Engineer: The target is acyl carrier protein from Cyanophyceae: MQSHESQDIERSVCELLKDIVGSQRQLCLRHRLVKDLKIDSDVLSFEFAIPLQEKLKIDVPDDEWLNVYTIEDAINLLKRYQSK

The starting antibody Fv, numbered sequentially along each chain, is: VH: EVQLVESGPALVKPTQTLTLTCSFSGFSVSTDDIYISWIRQPPGKALEWLALIDLDEDSNYITYSSSLKTRLTISKDTSKSQVVLTMTNMDPVDTATYYCARNTFLNPNGNTGLDLWGRGTLVTVSS VL: QPVLTQPPSASGTPGQRVTISCSGSSSNIGRVIISWYQQVPGTAPKLLIYGNNERPSGVPDRFSGSKSATSASLAISGLQSEDEADYYCAAKVGIGEPNIVFGGGTKLTVL

Here is the predicted structure of the unmutated complex.
């Protein structure tokens, strides 16, 4: 499903990350959320994963998020659980 | 050959500081996210995780067991392929086999767990 | 951090299927990723299962992992005498972090 919904996922992920790390921060898909972007794991749970699922109306099992390390991982996870 | 080898004293006295070295070989720290953990096991008892350090030279990510945090320091010297753990104020209850182990993250499959272990080194704390 | 509870012992006879459970005392086990380690007496632990149910290369397919909302299980089918060992579950709980917490271990005896 490469539509405006897929672009909504990528945009929402990047916008929320900029809110967390600062709007001037340059983001790359390969950036690691904890190691490169320096985001605490608790912040990722409460300020990234949960709000992102609510905004996008995508329901992802909690343990699937534990395999997410990079920005691209988060995007691909949300795409996998996106429903028509 | 991919290896982890623990080294350090077999015997320490109570109140002394234990220093353990994990020497690693056969894998590059510039590939995949690689972390080294220290785990201990008192004789006949369960495994207890102690500390973890990121091997990436540009990272200072470190985490400690909450119950032992004030006694532990972990550091690395990637030029020597070593990770060092110090544990202060040793007590006979700290007698255990100490292991170092590798944890790697493999995208897209995520964390593979502790996929490589050293053989361990027994540290006895005696009076 | 979750506390992982395992039965202290389990037993079976050769050829049988044995399961070893792992449960969380204070948190929903469905929210963590479980791995399993085998430790033959006198040796270092060996990774047996990661990612709840994945086998690393070299682990026979008679070892399997599963997880529900409330518990995780290691199953060993076609039990063999060399399976006599201690088995530990471990949990990963943080997004983007490799931190692991071990269970108390289960001693498996092959009768």
């Amino acid at each position: 499903m490469q539509s405006h919904e897929s672009q909504d996922i990528e945009r929402s992920v990047c916008e929320l990350l900029k809110d967390i790390v600062g709007s001037q921060r340059q983001l790359c898909l390969r950036h690691r959320l904890v190691k490169d972007l320096k985001i605490d794991s608790d912040v990722l749970s409460f300020e990234f994963a949960i709000p992102l699922q609510e905004k996008l109306k995508i329901d992802v099992p909690d343990d699937e998020w534990l395999n997410v390390y990079t920005i691209e991982d988060a995007i691909n996870l949300l795409k996998r659980y996106q429903s028509k | 050959e991919v290896q982890l080898v623990e080294s350090g004293p077999a015997l320490v006295k109570p109140t002394q500081t234990l220093t353990l070295t994990c020497s690693f070989s056969g894998f590059s720290v510039s590939t995949d996210d690689i972390y080294i953990s220290w785990i201990r096991q008192p004789p006949g008892k369960a495994l207890e995780w102690l500390a973890l350090i990121d091997l990436d030279e540009d990272s200072n990510y470190i985490t400690y067991s909450s119950s032992l945090k004030t006694r532990l320091t972990i550091s690395k010297d990637t030029s020597k392929s070593q990770v060092v753990l110090t544990m202060t104020n040793m007590d006979p209850v700290d007698t255990a086999t100490y292991y170092c182990a590798r944890n790697t993250f493999l995208n897209p499959n995520g964390n593979t767990g502790l996929d490589l272990w050293g053989r361990g080194t027994l540290v006895t704390v005696s009076s | 951090q979750p506390v992982l509870t395992q039965p202290p012992s389990a037993s079976g006879t050769p050829g049988q299927r044995v399961t070893i459970s792992c449960s969380g005392s204070s948190s929903n086990i469905g929210r963590v990723i479980i791995s399993w380690y085998q430790q033959v007496p006198g040796t270092a632990p060996k990774l047996l299962i990661y990612g709840n149910n994945e086998r690393p290369s070299g682990v026979p397919d008679r070892f399997s992992g599963s997880k529900s909302a409330t518990s995780a299980s290691l199953a060993i089918s076609g039990l063999q005498s060399e399976d006599e060992a201690d088995y530990y579950c471990a949990a990963k709980v943080g997004i983007g972090e490799p931190n692991i917490v071990f269970g108390g271990g289960t001693k498996l005896t092959v009768l």

Analyst: All structures and outcomes here come from computation rather than experiment.

Engineer: The starting design has no reliable pose to read contacts from. Does heavy T31D + heavy Y61F + light I95F bring stronger binding?

Analyst: Yes, stronger binding is predicted, making this variant the baseline. Light F95 rests against target S41, L44, W65 and V68, with a backbone hydrogen bond to S41. Heavy F61 meets target V34 and K35; heavy D31 has no lasting contact. The phenylalanines plausibly cover nonpolar surface, though no replacement is tested alone.

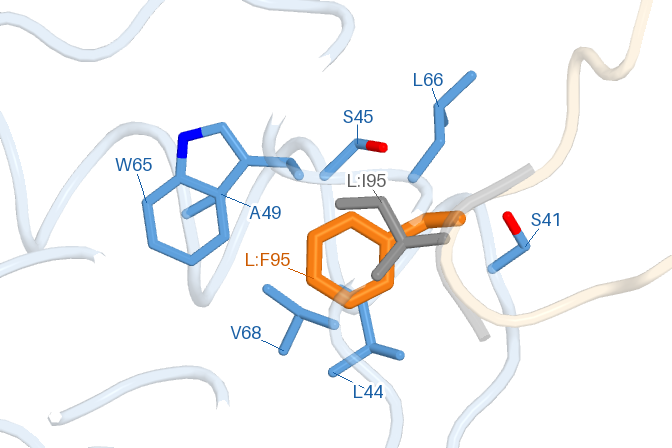
Light I95F near target S41, L44, W65 and V68, with the old side chain gray, the new orange and the target blue. Here and below, any dashes link polar atoms that lie close in one sampled model; the text goes by what most predictions agree on, which may be fewer bonds.

Engineer: Light G96 grazes target V34, L66, V68 and Y69. Tighter or looser binding after light G96F?

Analyst: Far looser, by prediction, with no dependable pose. The loop probably lacks room for a ring, or needs glycine's backbone freedom.

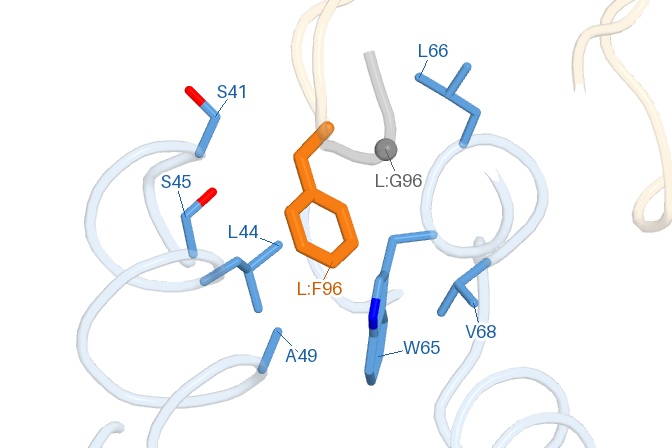
Light G96F near target S41, L66 and V68.

Engineer: Light R31 lies against target D62, forming a salt bridge. Is light R31N affinity-enhancing, affinity-reducing or affinity-neutral?

Analyst: Strongly affinity-reducing in the model, and the pose becomes uncertain. Short, neutral asparagine presumably cannot replace arginine's reach and charge opposite that carboxylate.

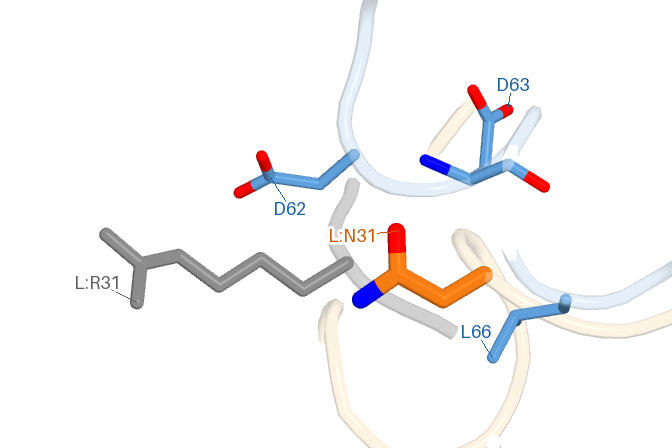
Light R31N near target D62, D63 and L66.

Engineer: Light V32 brushes target D63 and L66, light I33 leans on L66, and light G94 skims S41 and L66. Does light V32M + light I33Y + light G94L strengthen binding?

Analyst: No, predicted binding weakens sharply, leaving no trustworthy pose. Three larger side chains may crowd target L66, but their effects are inseparable.

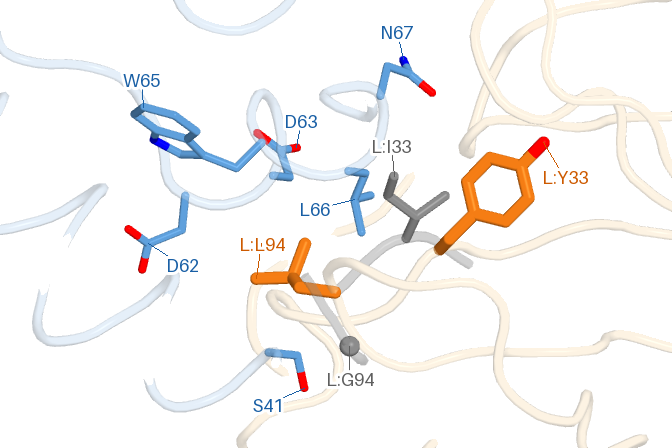
Light G94L + light I33Y near target S41, D63 and L66.

Engineer: Heavy D33 grazes target K35, light N52 hydrogen-bonds to target D63, and light E97 brushes target S41. Tighter or looser after heavy D33W + light N52R + light E97S?

Analyst: Much looser, as computed. With the pose unresolved, contacts cannot say whether bulk, altered charge or a lost hydrogen bond matters.

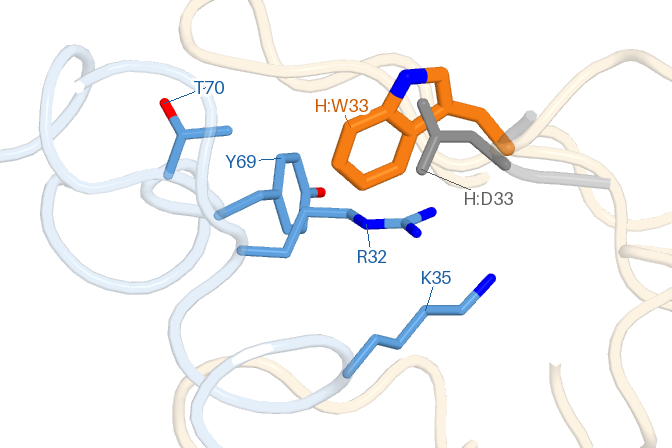
Heavy D33W near target R32, K35 and Y69.

Engineer: Heavy G110 makes a backbone hydrogen bond to target Y69. Light V93 and G94 skim target L66, the latter also S41. How would you categorise heavy G110A + light V93T + light G94S?

Analyst: Affinity-neutral by prediction, so the baseline stays. Heavy A110 contacts target N67 instead, while both light positions keep their faint contacts. Gains, including a salt bridge from heavy D33 to target R32, may offset lost hydrogen bonds to target L66 and N67.

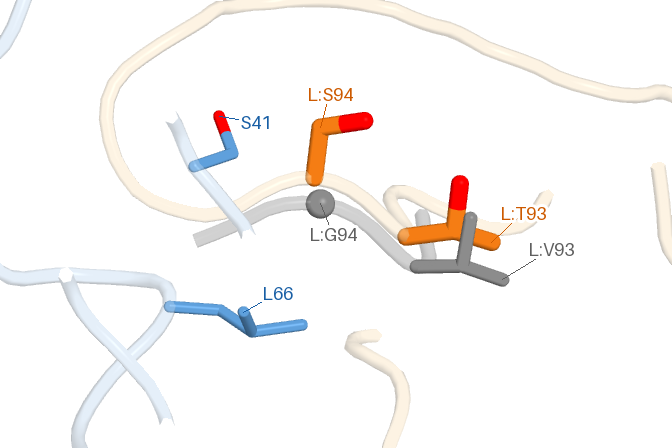
Light G94S + light V93T near target S41 and L66.

Engineer: Light K92 rests on target L66, hydrogen-bonding to its backbone and to N67 and Y69. Light P98 and I100, also in CDR-L3, lack stable contacts. Does light K92R + light P98M + light I100V strengthen binding?

Analyst: Yes, modelled binding strengthens, and all three carry forward. Light R92 retains lysine's contacts, light M98 reaches target Y69, and light V100 stays unengaged. Heavy N109 adds a backbone hydrogen bond to target N67. That bond and methionine against the aromatic ring may both help.

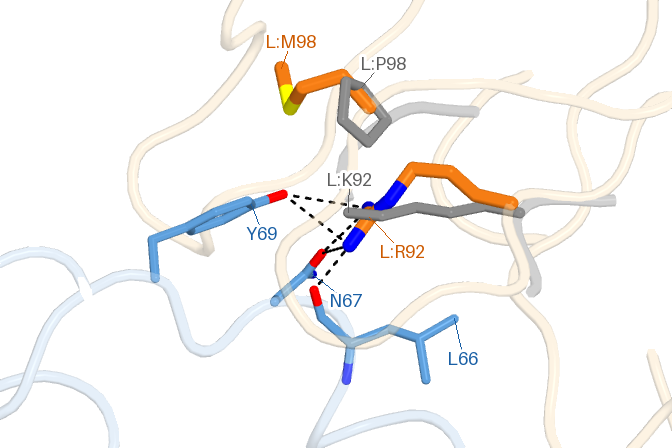
Light K92R + light P98M near target L66, N67 and Y69.

Engineer: Heavy F61 covers target V34 and K35, light R31 meets target D62, and light R92 holds target L66, N67 and Y69. Tighter or looser after heavy F61D + light R31Q + light R92K?

Analyst: Looser, the prediction says. Light K92 keeps those partners and light Q31 hydrogen-bonds to target D62, but heavy D61 loses target V34. New hydrogen bonds apparently fail to repay the lost nonpolar contact or positive charge.

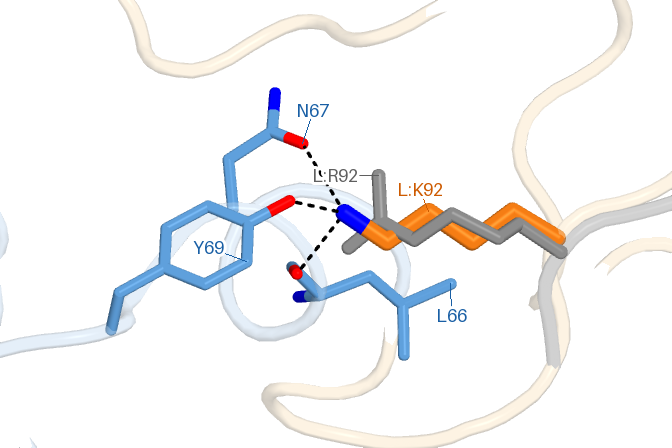
Light R92K near target L66, N67 and Y69.

Engineer: Heavy D32, heavy N107 and light E54 sit in binding loops without persistent target contacts. How would you categorise heavy D32S + heavy N107D + light E54Q?

Analyst: Affinity-enhancing as modelled; this becomes the baseline. Only heavy S32 reaches the target, grazing R32 and K35, so contacts hardly explain the gain.

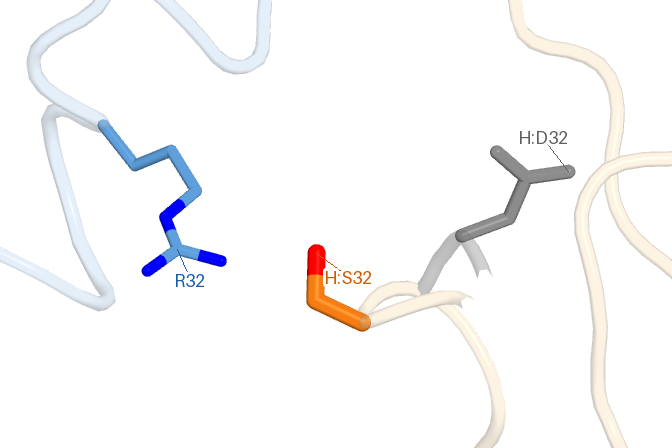
Heavy D32S near target R32.

Engineer: Light V93 just reaches target L66. Does light V93L bind more strongly than the baseline?

Analyst: No, predicted binding roughly matches, so valine stays. Leucine makes the same marginal contact, and a new backbone hydrogen bond between light G96 and target L66 brings no evident benefit.

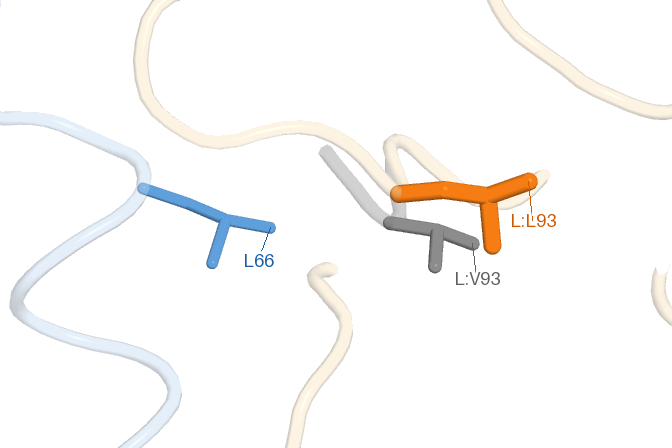
Light V93L near target L66.

Engineer: Heavy F105 lies against target Y69. Light V93 and G96 brush target L66, the glycine also V34, V68 and Y69. Tighter or looser after heavy F105G + light V93I + light G96K?

Analyst: Far looser in the model, without a credible pose. Losing light G96 echoes the phenylalanine result there, though removing the heavy F105 ring could also hurt.

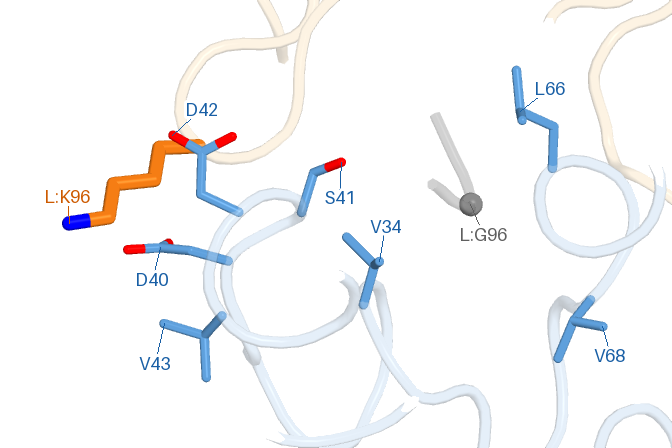
Light G96K, overlaid on the earlier pose, near target V34, S41, L66 and V68.

Engineer: Neither heavy N103 in CDR-H3 nor light N28 in CDR-L1 consistently touches the target. Which category fits heavy N103L + light N28K?

Analyst: Affinity-enhancing, by computation, and both join the baseline. Neither engages the target, but heavy Y35 now meets and hydrogen-bonds to target K35, and light R92 settles against target Y69. The effect may be indirect, through loop shape.

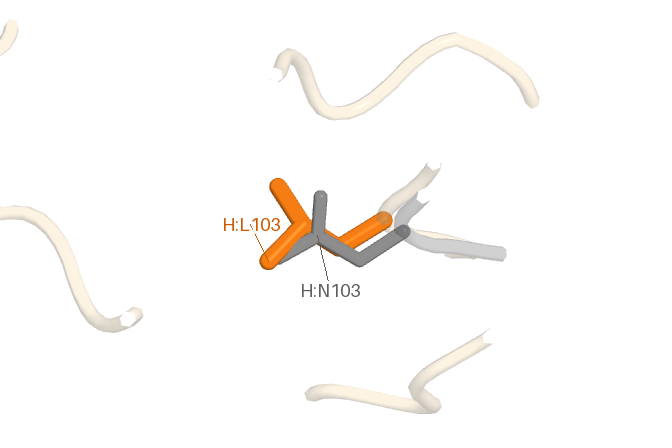
Heavy N103L, with no target residue close enough to draw.

Engineer: Light G94 still skims target S41 and L66. Does light G94S alone strengthen binding?

Analyst: Yes, stronger binding is expected, and serine is kept. Contacts do not explain it: serine touches just as lightly, light R92 loses its packing against target Y69, and light E97 loses a hydrogen bond to target S41. Serine might steady the loop, a benefit perhaps masked in the earlier, neutral combination.

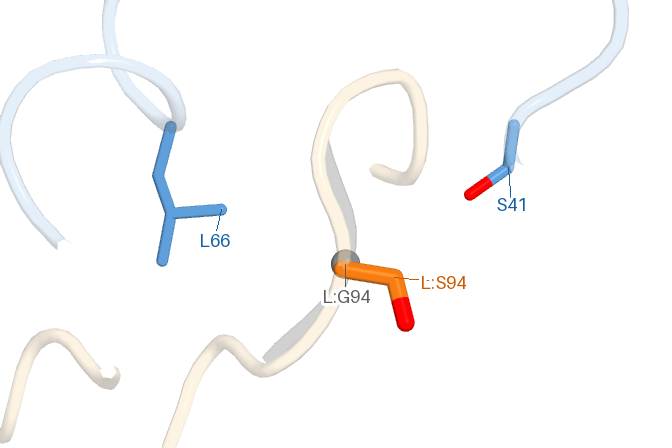
Light G94S near target S41 and L66.

Engineer: Heavy N111 hydrogen-bonds to target N67, and light R92 to target L66, N67 and Y69. Tighter or looser after heavy N111S + light R92E?

Analyst: Much looser by prediction, with no settled pose. Glutamate's side chain cannot donate arginine's hydrogen bonds, and serine may fall short of target N67.

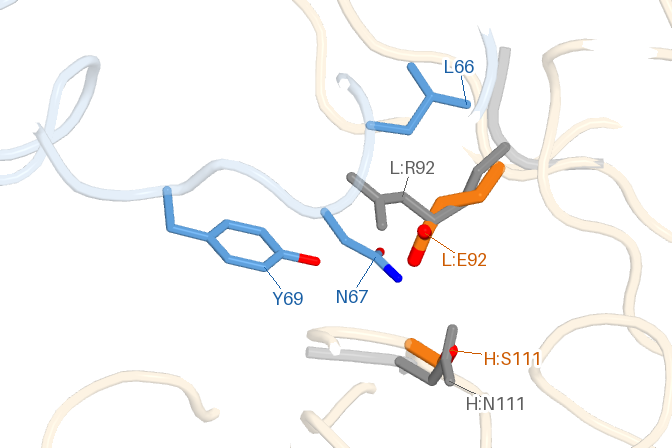
Light R92E + heavy N111S, overlaid on the earlier pose, near target L66, N67 and Y69.

Engineer: Heavy F61 covers target V34 and K35, light V32 grazes target D63 and L66, and light R92 has those same bonds. How would you categorise heavy F61I + light V32W + light R92L?

Analyst: Severely affinity-reducing as computed, and no clear pose emerges. Leucine has no polar group for those bonds, although tryptophan's bulk or the missing phenylalanine may contribute.

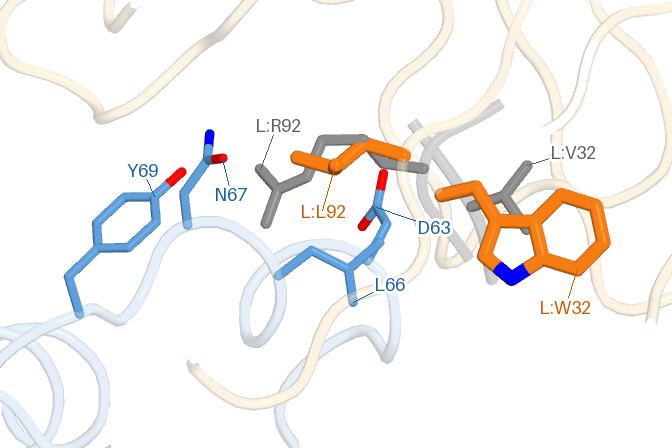
Light R92L + light V32W, overlaid on the earlier pose, near target D63, L66, N67 and Y69.

Engineer: Heavy F105 meets target Y69, light G30 brushes target D63, and light R92 holds target L66, N67 and Y69. Does heavy F105V + light G30I + light R92T strengthen binding?

Analyst: No, modelled binding weakens greatly and the placement is unreliable. Shortening two partners of target Y69 is a plausible cause, as is losing the glycine.

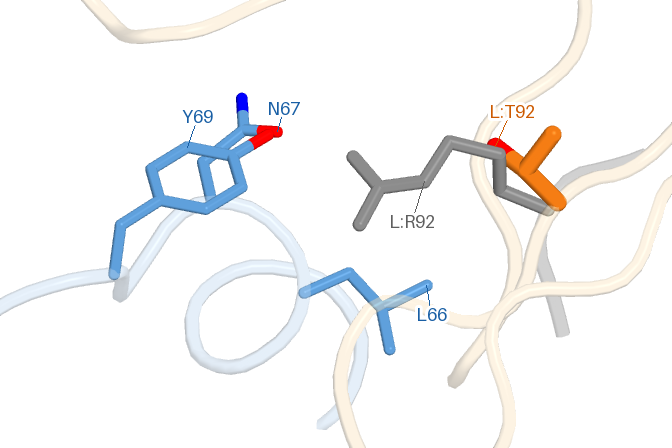
Light R92T, overlaid on the earlier pose, near target L66, N67 and Y69.

Engineer: Heavy D54 salt-bridges target K35, light R92 has its usual partners, and light F95 nestles among target L33, L44, F48, A49, W65 and V68. Tighter or looser after heavy D54Y + light R92P + light F95Y?

Analyst: Far looser is the prediction, without a convincing pose. Each is suspect: one removes a charge pair, proline restricts the loop and forfeits hydrogen bonds, and the last may bury a hydroxyl in nonpolar surroundings.

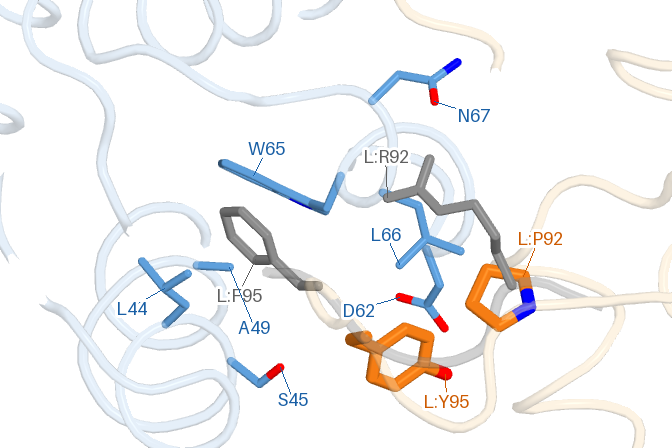
Light F95Y + light R92P, overlaid on the earlier pose, near target L44, W65, L66 and N67.

Engineer: Which design comes out best overall?

Analyst: The baseline completed by light G94S, predicted to bind far better than the start. It carries heavy T31D + D32S + Y61F + N103L + N107D and light N28K + E54Q + K92R + G94S + I95F + P98M + I100V.

Its sequence is: VH: EVQLVESGPALVKPTQTLTLTCSFSGFSVSDSDIYISWIRQPPGKALEWLALIDLDEDSNFITYSSSLKTRLTISKDTSKSQVVLTMTNMDPVDTATYYCARLTFLDPNGNTGLDLWGRGTLVTVSS VL: QPVLTQPPSASGTPGQRVTISCSGSSSKIGRVIISWYQQVPGTAPKLLIYGNNQRPSGVPDRFSGSKSATSASLAISGLQSEDEADYYCAARVSFGEMNVVFGGGTKLTVL

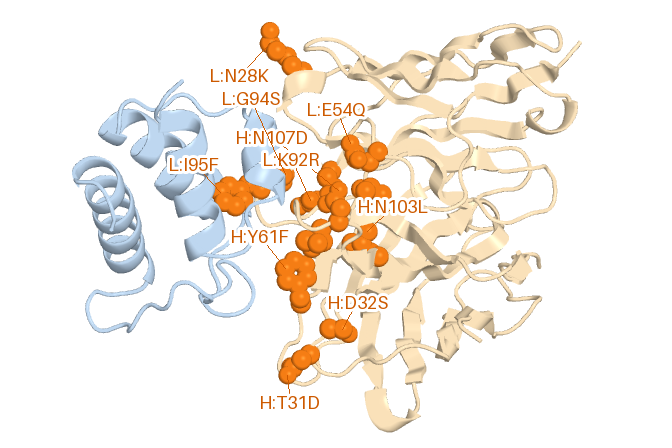
The final complex, target pale blue and binder pale orange, with side chains that differ from the start as orange spheres.

Engineer: What does this target want from a binder?

Analyst: The predictions favor phenylalanine at light 95 in the target's hydrophobic pocket around L44 and W65, and a long hydrogen-bond donor, arginine, at light 92 facing target L66, N67 and Y69. Heavy N109, G110 and N111 extend that polar network. Nonpolar support comes from heavy F105 and light M98 on target Y69, light I33 on target L66, and heavy F61 on target V34. Complementary charges flank these: light R31 and K67 opposite target D62 and D63, heavy D54 and D56 opposite target K35 and R32.

They also favor small residues at light 94 and 96, serine and glycine respectively. The clearest things to avoid are bulk at light 96 and a short, neutral residue at light 31. Variants that remove the positive charge at light 92, or the rings at heavy 61 and 105, fare poorly too, though always alongside other replacements.